# Designing a minibinder for a Bacillus DUF7507 domain-containing protein

Target sequence: ANSNSVTSTIRLANLQATKSVDKTFAEVGDVLTYTFALTNNGNVTANNVLLFDSIANGTSFVSNSVIVNGVTQPGATPASINIGSINANTTITASFQVVITSIPNPNPISNSASISYNFIVDPNAPPISKNTTSTTAFTQVNDANVISAKTVDRAFATVGDILTYT

Starting binder sequence: SMVEATITVKMEKIPKELLESIEKFLRNIKKILEKEGEVEYLTFKKISDSEMEIKLETEPVIIKQMKDTIKGMVKRHLRR

The predicted pose of the binder on its target:
Amino acid sequence: ANSNSVTSTIRLANLQATKSVDKTFAEVGDVLTYTFALTNNGNVTANNVLLFDSIANGTSFVSNSVIVNGVTQPGATPASINIGSINANTTITASFQVVITSIPNPNPISNSASISYNFIVDPNAPPISKNTTSTTAFTQVNDANVISAKTVDRAFATVGDILTYT
Amino acid sequence: SMVEATITVKMEKIPKELLESIEKFLRNIKKILEKEGEVEYLTFKKISDSEMEIKLETEPVIIKQMKDTIKGMVKRHLRR
């Protein structure tokens, strides 16, 4: 005879979001491209996924720059980007651009995006709503009038890192 | 998940203006990351006139961003 084991699986959507930027050091006048990777590591589809990103003071949104899953979204803004649905174990990307118009305060430019979504466990019950926050991206905007010290800086300048994992 | 890292800036001599810029950036980013709960610790010190050390525990993506930022600041300084 078979065992009497009972197994239950928690049914949920679970979005993890990363925000990245193409420039971590920039000048006034530069364009920054923000890229978001939204991954559903749950076992249920995430529906009605919306991304909100409050762009930093000292930047201006580039009109018609929103791209979702490789498709331009004319007229969309970071105030609410419609991502749509994200299936289990699937990643969707979105991006948009801003131009740096002045030296920001605070500097560096730093923020994360908010993501809202819902999912259905019991089709006879209301959808379950969830929110999450992306990782943080930052860009230092040059705010110094750096004077070259040519005779001092003739040797190699290097920035190295030693990563210690525990 | 967070990891520990050390970022080292080495030059024949770190110009005072560059050091001040890097330290200002580090103070500002430390405040931002601490407010958001995205760093366990971030400390930095001048080892010598030629070397600065930054130690932190945070997400790998943040470590990369910080390294890239400092590299940009150094490159900008050397072009001038």

All structures and binding outcomes here are computed predictions rather than measurements.

## Helix 2 and the surrounding scaffold

What does Val74→Phe do in the binder's helix 2?

Prediction: Binding is expected to stay about the same. Neither version settles reliably on the target, so the starting design remains the template, the best design so far.

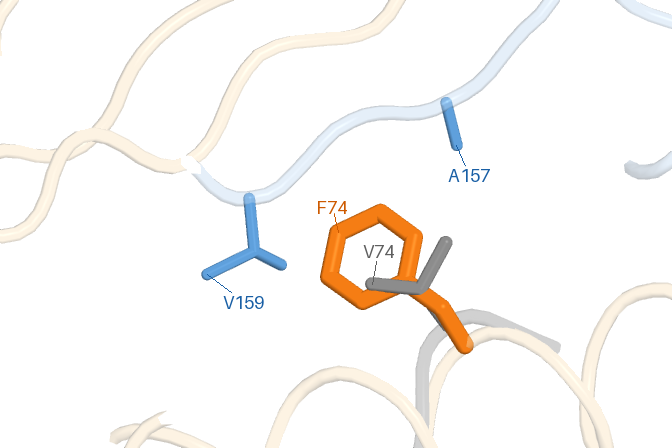
Val74→Phe near target Ala157 and Val159, with the old side chain gray, the new one orange and target residues blue. Throughout, dashed lines are the polar contacts of just the one model drawn; the discussion ignores those that don't recur across predictions.

What about Met73→Lys, next door?

Prediction: This edit is predicted to weaken binding. It puts a charge on a previously nonpolar side chain, but there is no dependable placement to explain the loss.

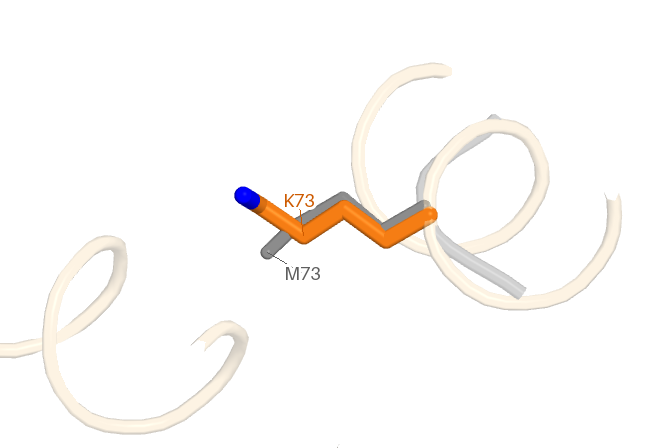
Met73→Lys, with the old binder laid onto the new pose and no target residue close enough to draw.

How does Pro15→Ile fare in a binder loop?

Prediction: Modelled binding hardly changes. Removing proline frees the backbone, yet the docking remains uncertain.

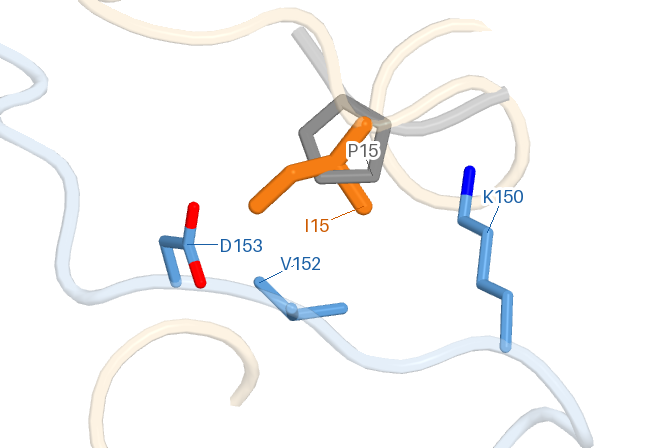
Pro15→Ile near target Lys150, Val152 and Asp153.

What follows from combining Glu4→His in strand 1, Ile29→Val in helix 1, Gln65→Trp in helix 2 and Arg80→Lys at the tail?

Prediction: Together they are predicted to weaken binding. With no trustworthy contacts, none can be singled out.

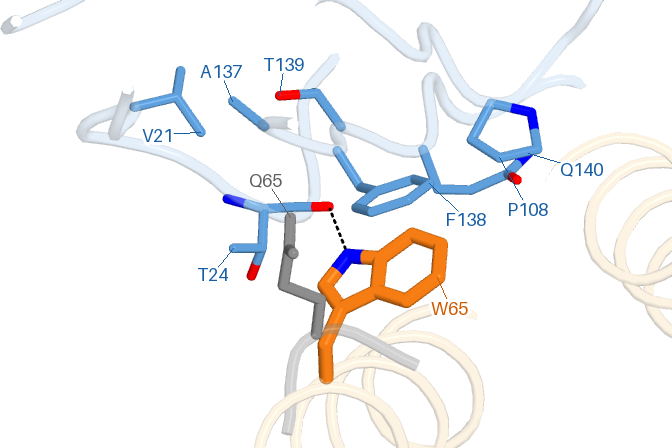
Gln65→Trp near target Thr24, Ala137, Phe138 and Gln140.

What about Ala5→Gly in strand 1, Phe25→Tyr and Asn28→Leu in helix 1, and Asp68→Phe in helix 2?

Prediction: Weaker binding is predicted. Glycine can destabilize a strand, but the unsettled complex leaves the cause open.

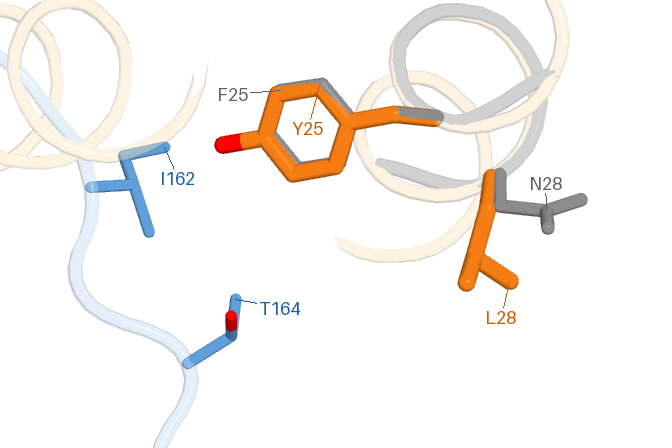
Phe25→Tyr and Asn28→Leu near target Ile162 and Thr164, with the old binder laid onto the new pose.

How does Lys67→Phe in helix 2 fare alongside Arg80→Lys?

Prediction: The pair is predicted to weaken binding, again without a reliable placement to show why.

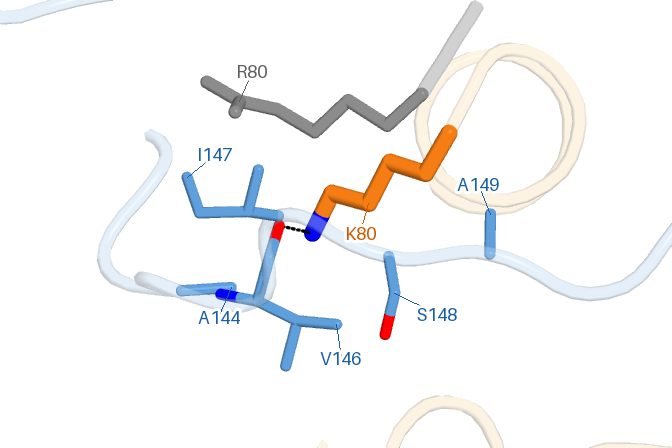
Arg80→Lys near target Val146, Ile147 and Ser148.

What happens with Phe25→Ile and Gln65→Met, one in each helix?

Prediction: Computed binding weakens. An aromatic ring and a polar amide both go, but the docking is too uncertain to assign blame. The template is still the starting design.

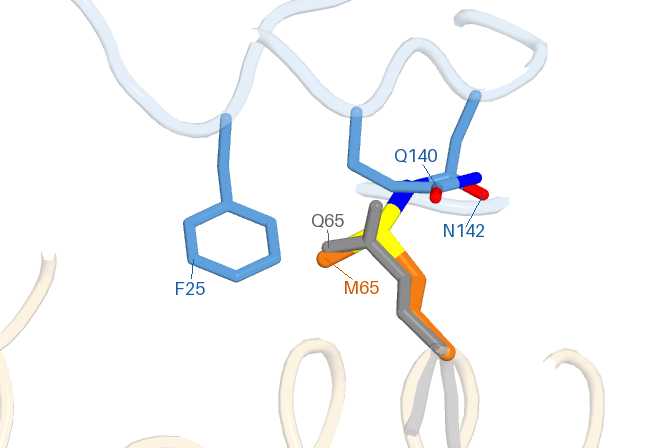
Gln65→Met near target Phe25, Gln140 and Asn142, with the old binder laid onto the new pose.

What does Glu59→Phe do in the loop before helix 2?

Prediction: It is predicted to strengthen binding and enters the template. The binder now takes up a definite position, although Phe59 makes no lasting contact with the target. The effect may be indirect, perhaps through the loop's shape.

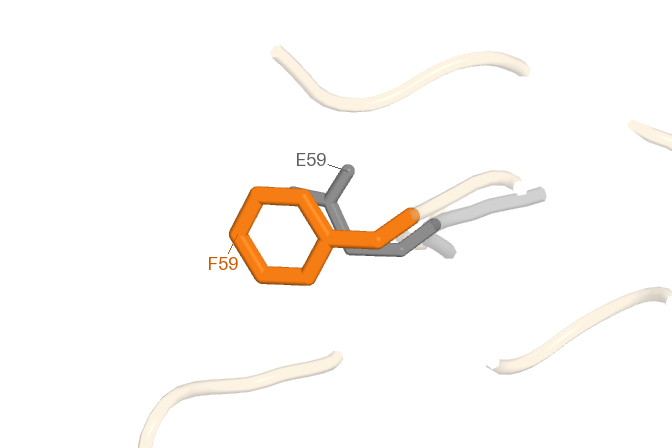
Glu59→Phe, with no target residue close enough to draw.

## Helix 2 beside the target's loops

How does Arg76→His fare near the end of helix 2?

Prediction: Stronger binding is predicted, and the edit is kept. Arginine rested against target Phe25. Histidine preserves that contact and also meets target Asn142, forming a hydrogen bond. A compact polar ring plausibly suits these aromatic and amide neighbors together.

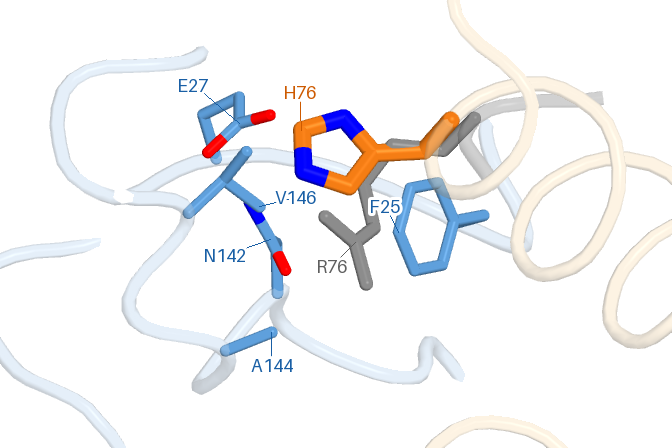
Arg76→His near target Phe25, Glu27 and Asn142.

What comes of Glu17→Asp in helix 1 with Met66→Leu, Asp68→Ser and His77→Glu in helix 2?

Prediction: The set is predicted to strengthen binding, and all four join the template. Ser68 touches target Thr24, as aspartate did, and adds a hydrogen bond to it. Leu66 maintains methionine's contact with target Phe138, while binder positions 17 and 77 have no steady partner before or after. The serine hydroxyl may help, but this round cannot isolate it.

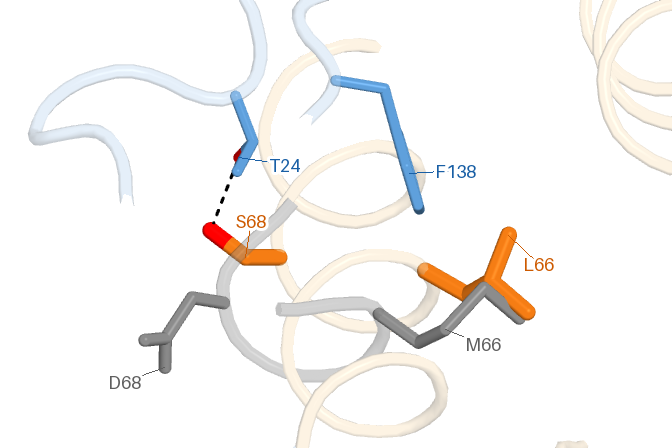
Asp68→Ser and Met66→Leu near target Thr24 and Phe138.

## Helix 1, its following loop and the binder's sheet

What about Ser21→Lys in helix 1 with Lys45→Glu in strand 2?

Prediction: Expected binding is essentially unchanged, so the template stays. Lys21 grazes target Asp143 and Asn145, which serine did not engage, and binder position 45 remains unpartnered. Binder Ile63 also meets target Leu163, but these additions seem to bring little.

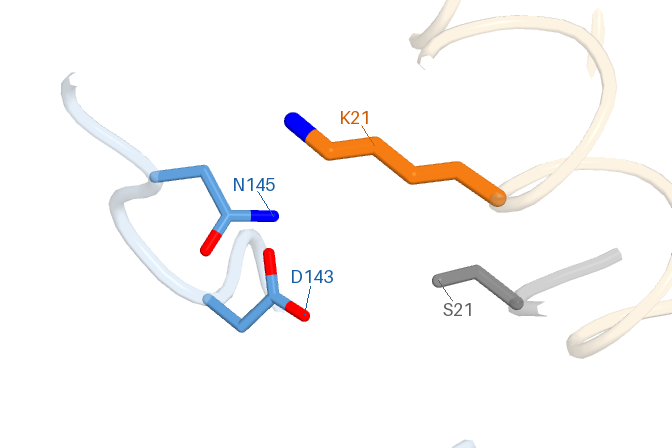
Ser21→Lys near target Asp143 and Asn145.

How do Glu36→His in helix 1 and Met52→Phe in strand 3 fare?

Prediction: Modelled binding holds level, and neither is kept. His36 turns glutamate's glancing contact with target Thr136 into a hydrogen bond, while binder position 52 stays out of steady contact. An extra hydrogen bond need not pay, perhaps because it replaces bonds to water.

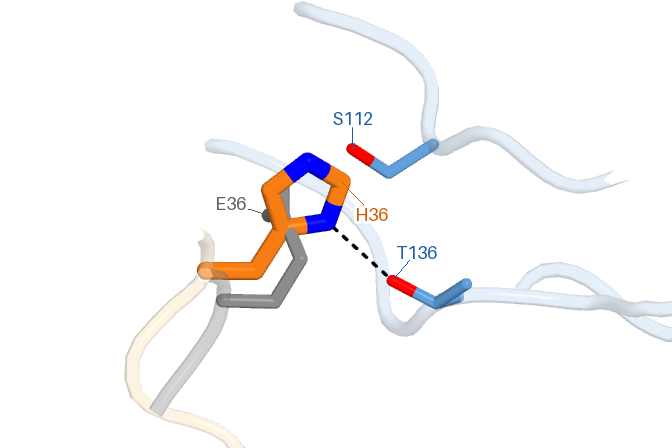
Glu36→His near target Ser112 and Thr136.

What does Glu38→Asp do in the loop after helix 1?

Prediction: It is predicted to weaken binding sharply. Aspartate retains the charge and the hydrogen bonds to target Thr136, including its backbone, but no longer lies snugly against that residue. Glutamate's extra methylene probably allows bonding and packing at once.

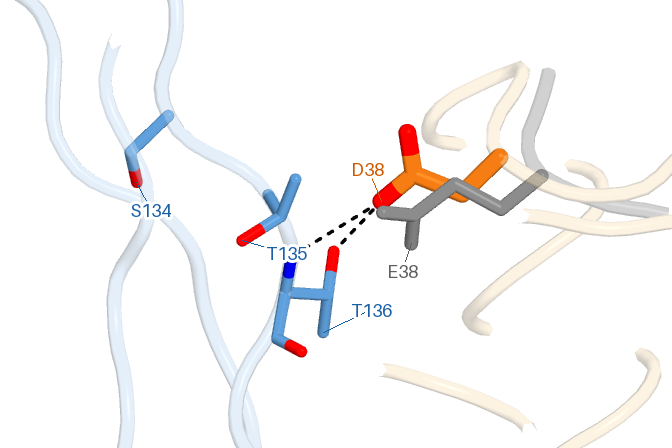
Glu38→Asp near target Ser134, Thr135 and Thr136.

What follows from Phe25→Leu in helix 1 with Lys67→Arg in helix 2?

Prediction: A large loss of binding is predicted. Binder Phe25 nestled against target Pro108, Phe138 and Gln140, and leucine loses Phe138. Lys67 only brushed target Val159, whereas arginine forms a salt bridge with target Asp161. Binder Ile29, Leu78 and Arg80 also gain contacts. The lost aromatic pairing may outweigh these gains, though the two edits cannot be separated here.

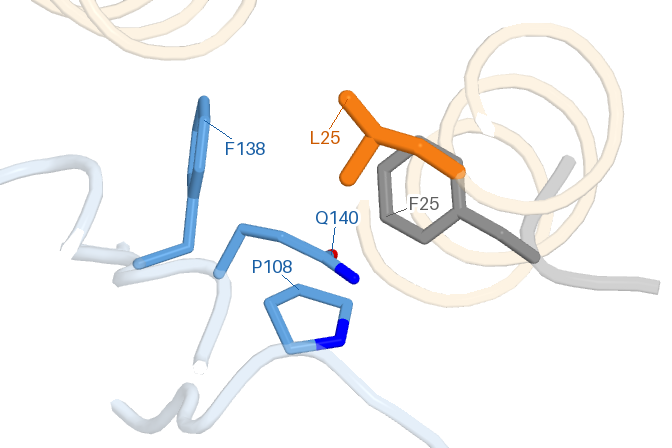
Phe25→Leu near target Pro108, Phe138 and Gln140.

What happens when Glu38→Tyr is paired with Lys71→Arg in helix 2?

Prediction: The pair is predicted to weaken binding greatly, and the binder loses its reliable placement. Glu38 had gripped target Thr136, whereas Lys71 had no steady partner. A bulky ring replacing that grip is the likelier cause, though it is not isolated.

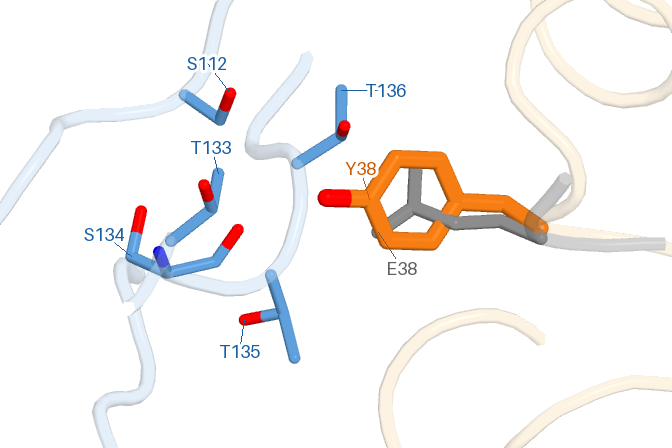
Glu38→Tyr near target Ser134, Thr135 and Thr136, with the variant laid onto the earlier design's pose.

What about Phe44→Trp in strand 2 with Thr58→Ser in strand 3?

Prediction: These edits are predicted to strengthen binding, and both enter the template. Neither position steadily touches the target before or after. Elsewhere, binder Lys67 gains target Gly160 and binder Val74 gains target Val159, while binder Leu66 leaves target Phe138. Changes within the binder's sheet may be reseating helix 2.

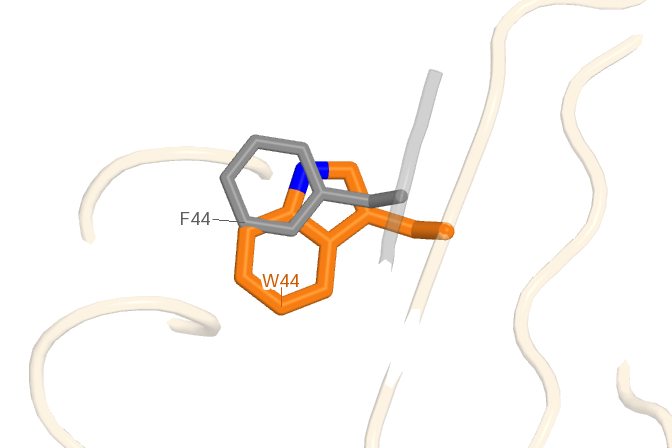
Phe44→Trp, with no target residue close enough to draw.

How does Glu38→Asn fare in the binder's loop?

Prediction: Computed binding becomes far weaker. Glutamate lay against target Thr135 and Thr136 and hydrogen-bonded to the latter, but the shorter, neutral asparagine only skims Thr136. Other contacts rearrange: binder Glu36 bonds to Thr136 and binder Lys24 pairs with target Asp143, while binder Glu12 loses its backbone bond to target Phe156. All the replacements tried suggest that this site favors glutamate's particular reach and shape.

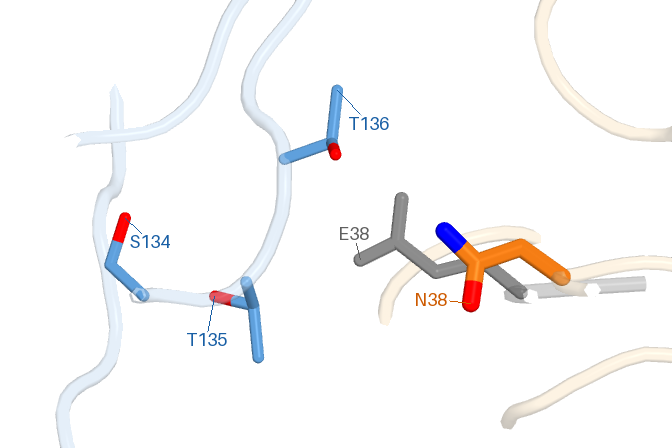
Glu38→Asn near target Ser134, Thr135 and Thr136.

What does Phe25→Met do on its own in helix 1?

Prediction: The edit is predicted to weaken binding. Methionine keeps target Gln140 but loses Pro108 and Phe138. Binder Ile29 picks up Pro108, while binder Val74 loses target Val159. As with leucine, a side chain lacking the flat ring seems unable to span this patch.

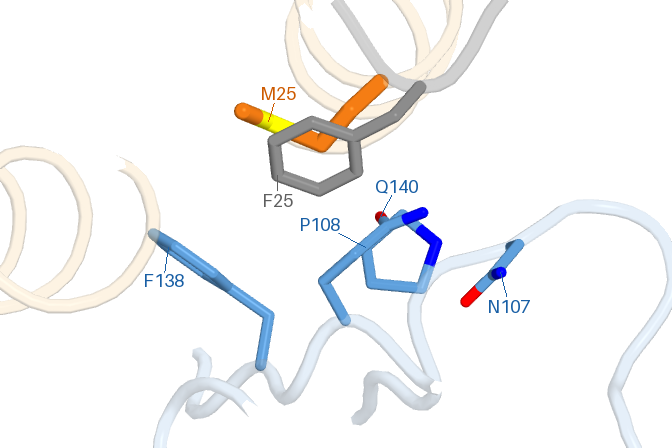
Phe25→Met near target Asn107, Pro108, Phe138 and Gln140.

## What this target wants from a binder

The best design carries Glu17→Asp, Phe44→Trp, Thr58→Ser, Glu59→Phe, Met66→Leu, Asp68→Ser, Arg76→His and His77→Glu. It is predicted to bind far more strongly than the start, with a confidently modelled interface.

Final binder sequence: SMVEATITVKMEKIPKDLLESIEKFLRNIKKILEKEGEVEYLTWKKISDSEMEIKLESFPVIIKQLKSTIKGMVKHELRR

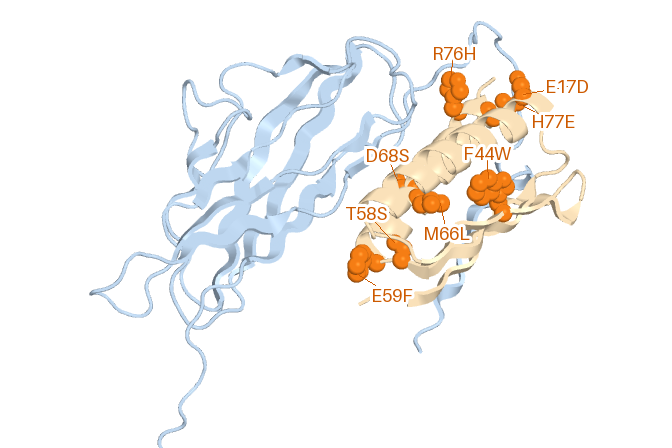
The final complex, with the target pale blue, the binder pale orange and side chains that differ from the start as orange spheres.

The predictions favor a binder strand running alongside the target's. Binder Glu4, Thr6, Thr8, Lys10 and Glu12 make backbone hydrogen bonds with target Thr164, Ile162, Gly160, Thr158 and Phe156, respectively, so strand shape probably matters most there.

On the helices, they favor nonpolar cover: binder Phe25, Ile29 and Ile62 against target Phe138, binder Met73 against target Phe25, and binder Ile70, Val74 and Leu78 over target Val159 and Ala157. Polar contacts complete the fit. Binder Glu38 holds target Thr136, the small hydroxyl of binder Ser68 meets target Thr24, and the ring of binder His76 meets target Asn142. Binder Asn28 and Gln65 bond to the target's backbone, and binder Lys67 pairs with target Asp161.

The predictions favor keeping binder Phe59 and the Trp44 and Ser58 pair, even without direct contacts. Above all, they argue against shortening or replacing binder Glu38 and against giving up the aromatic ring of binder Phe25.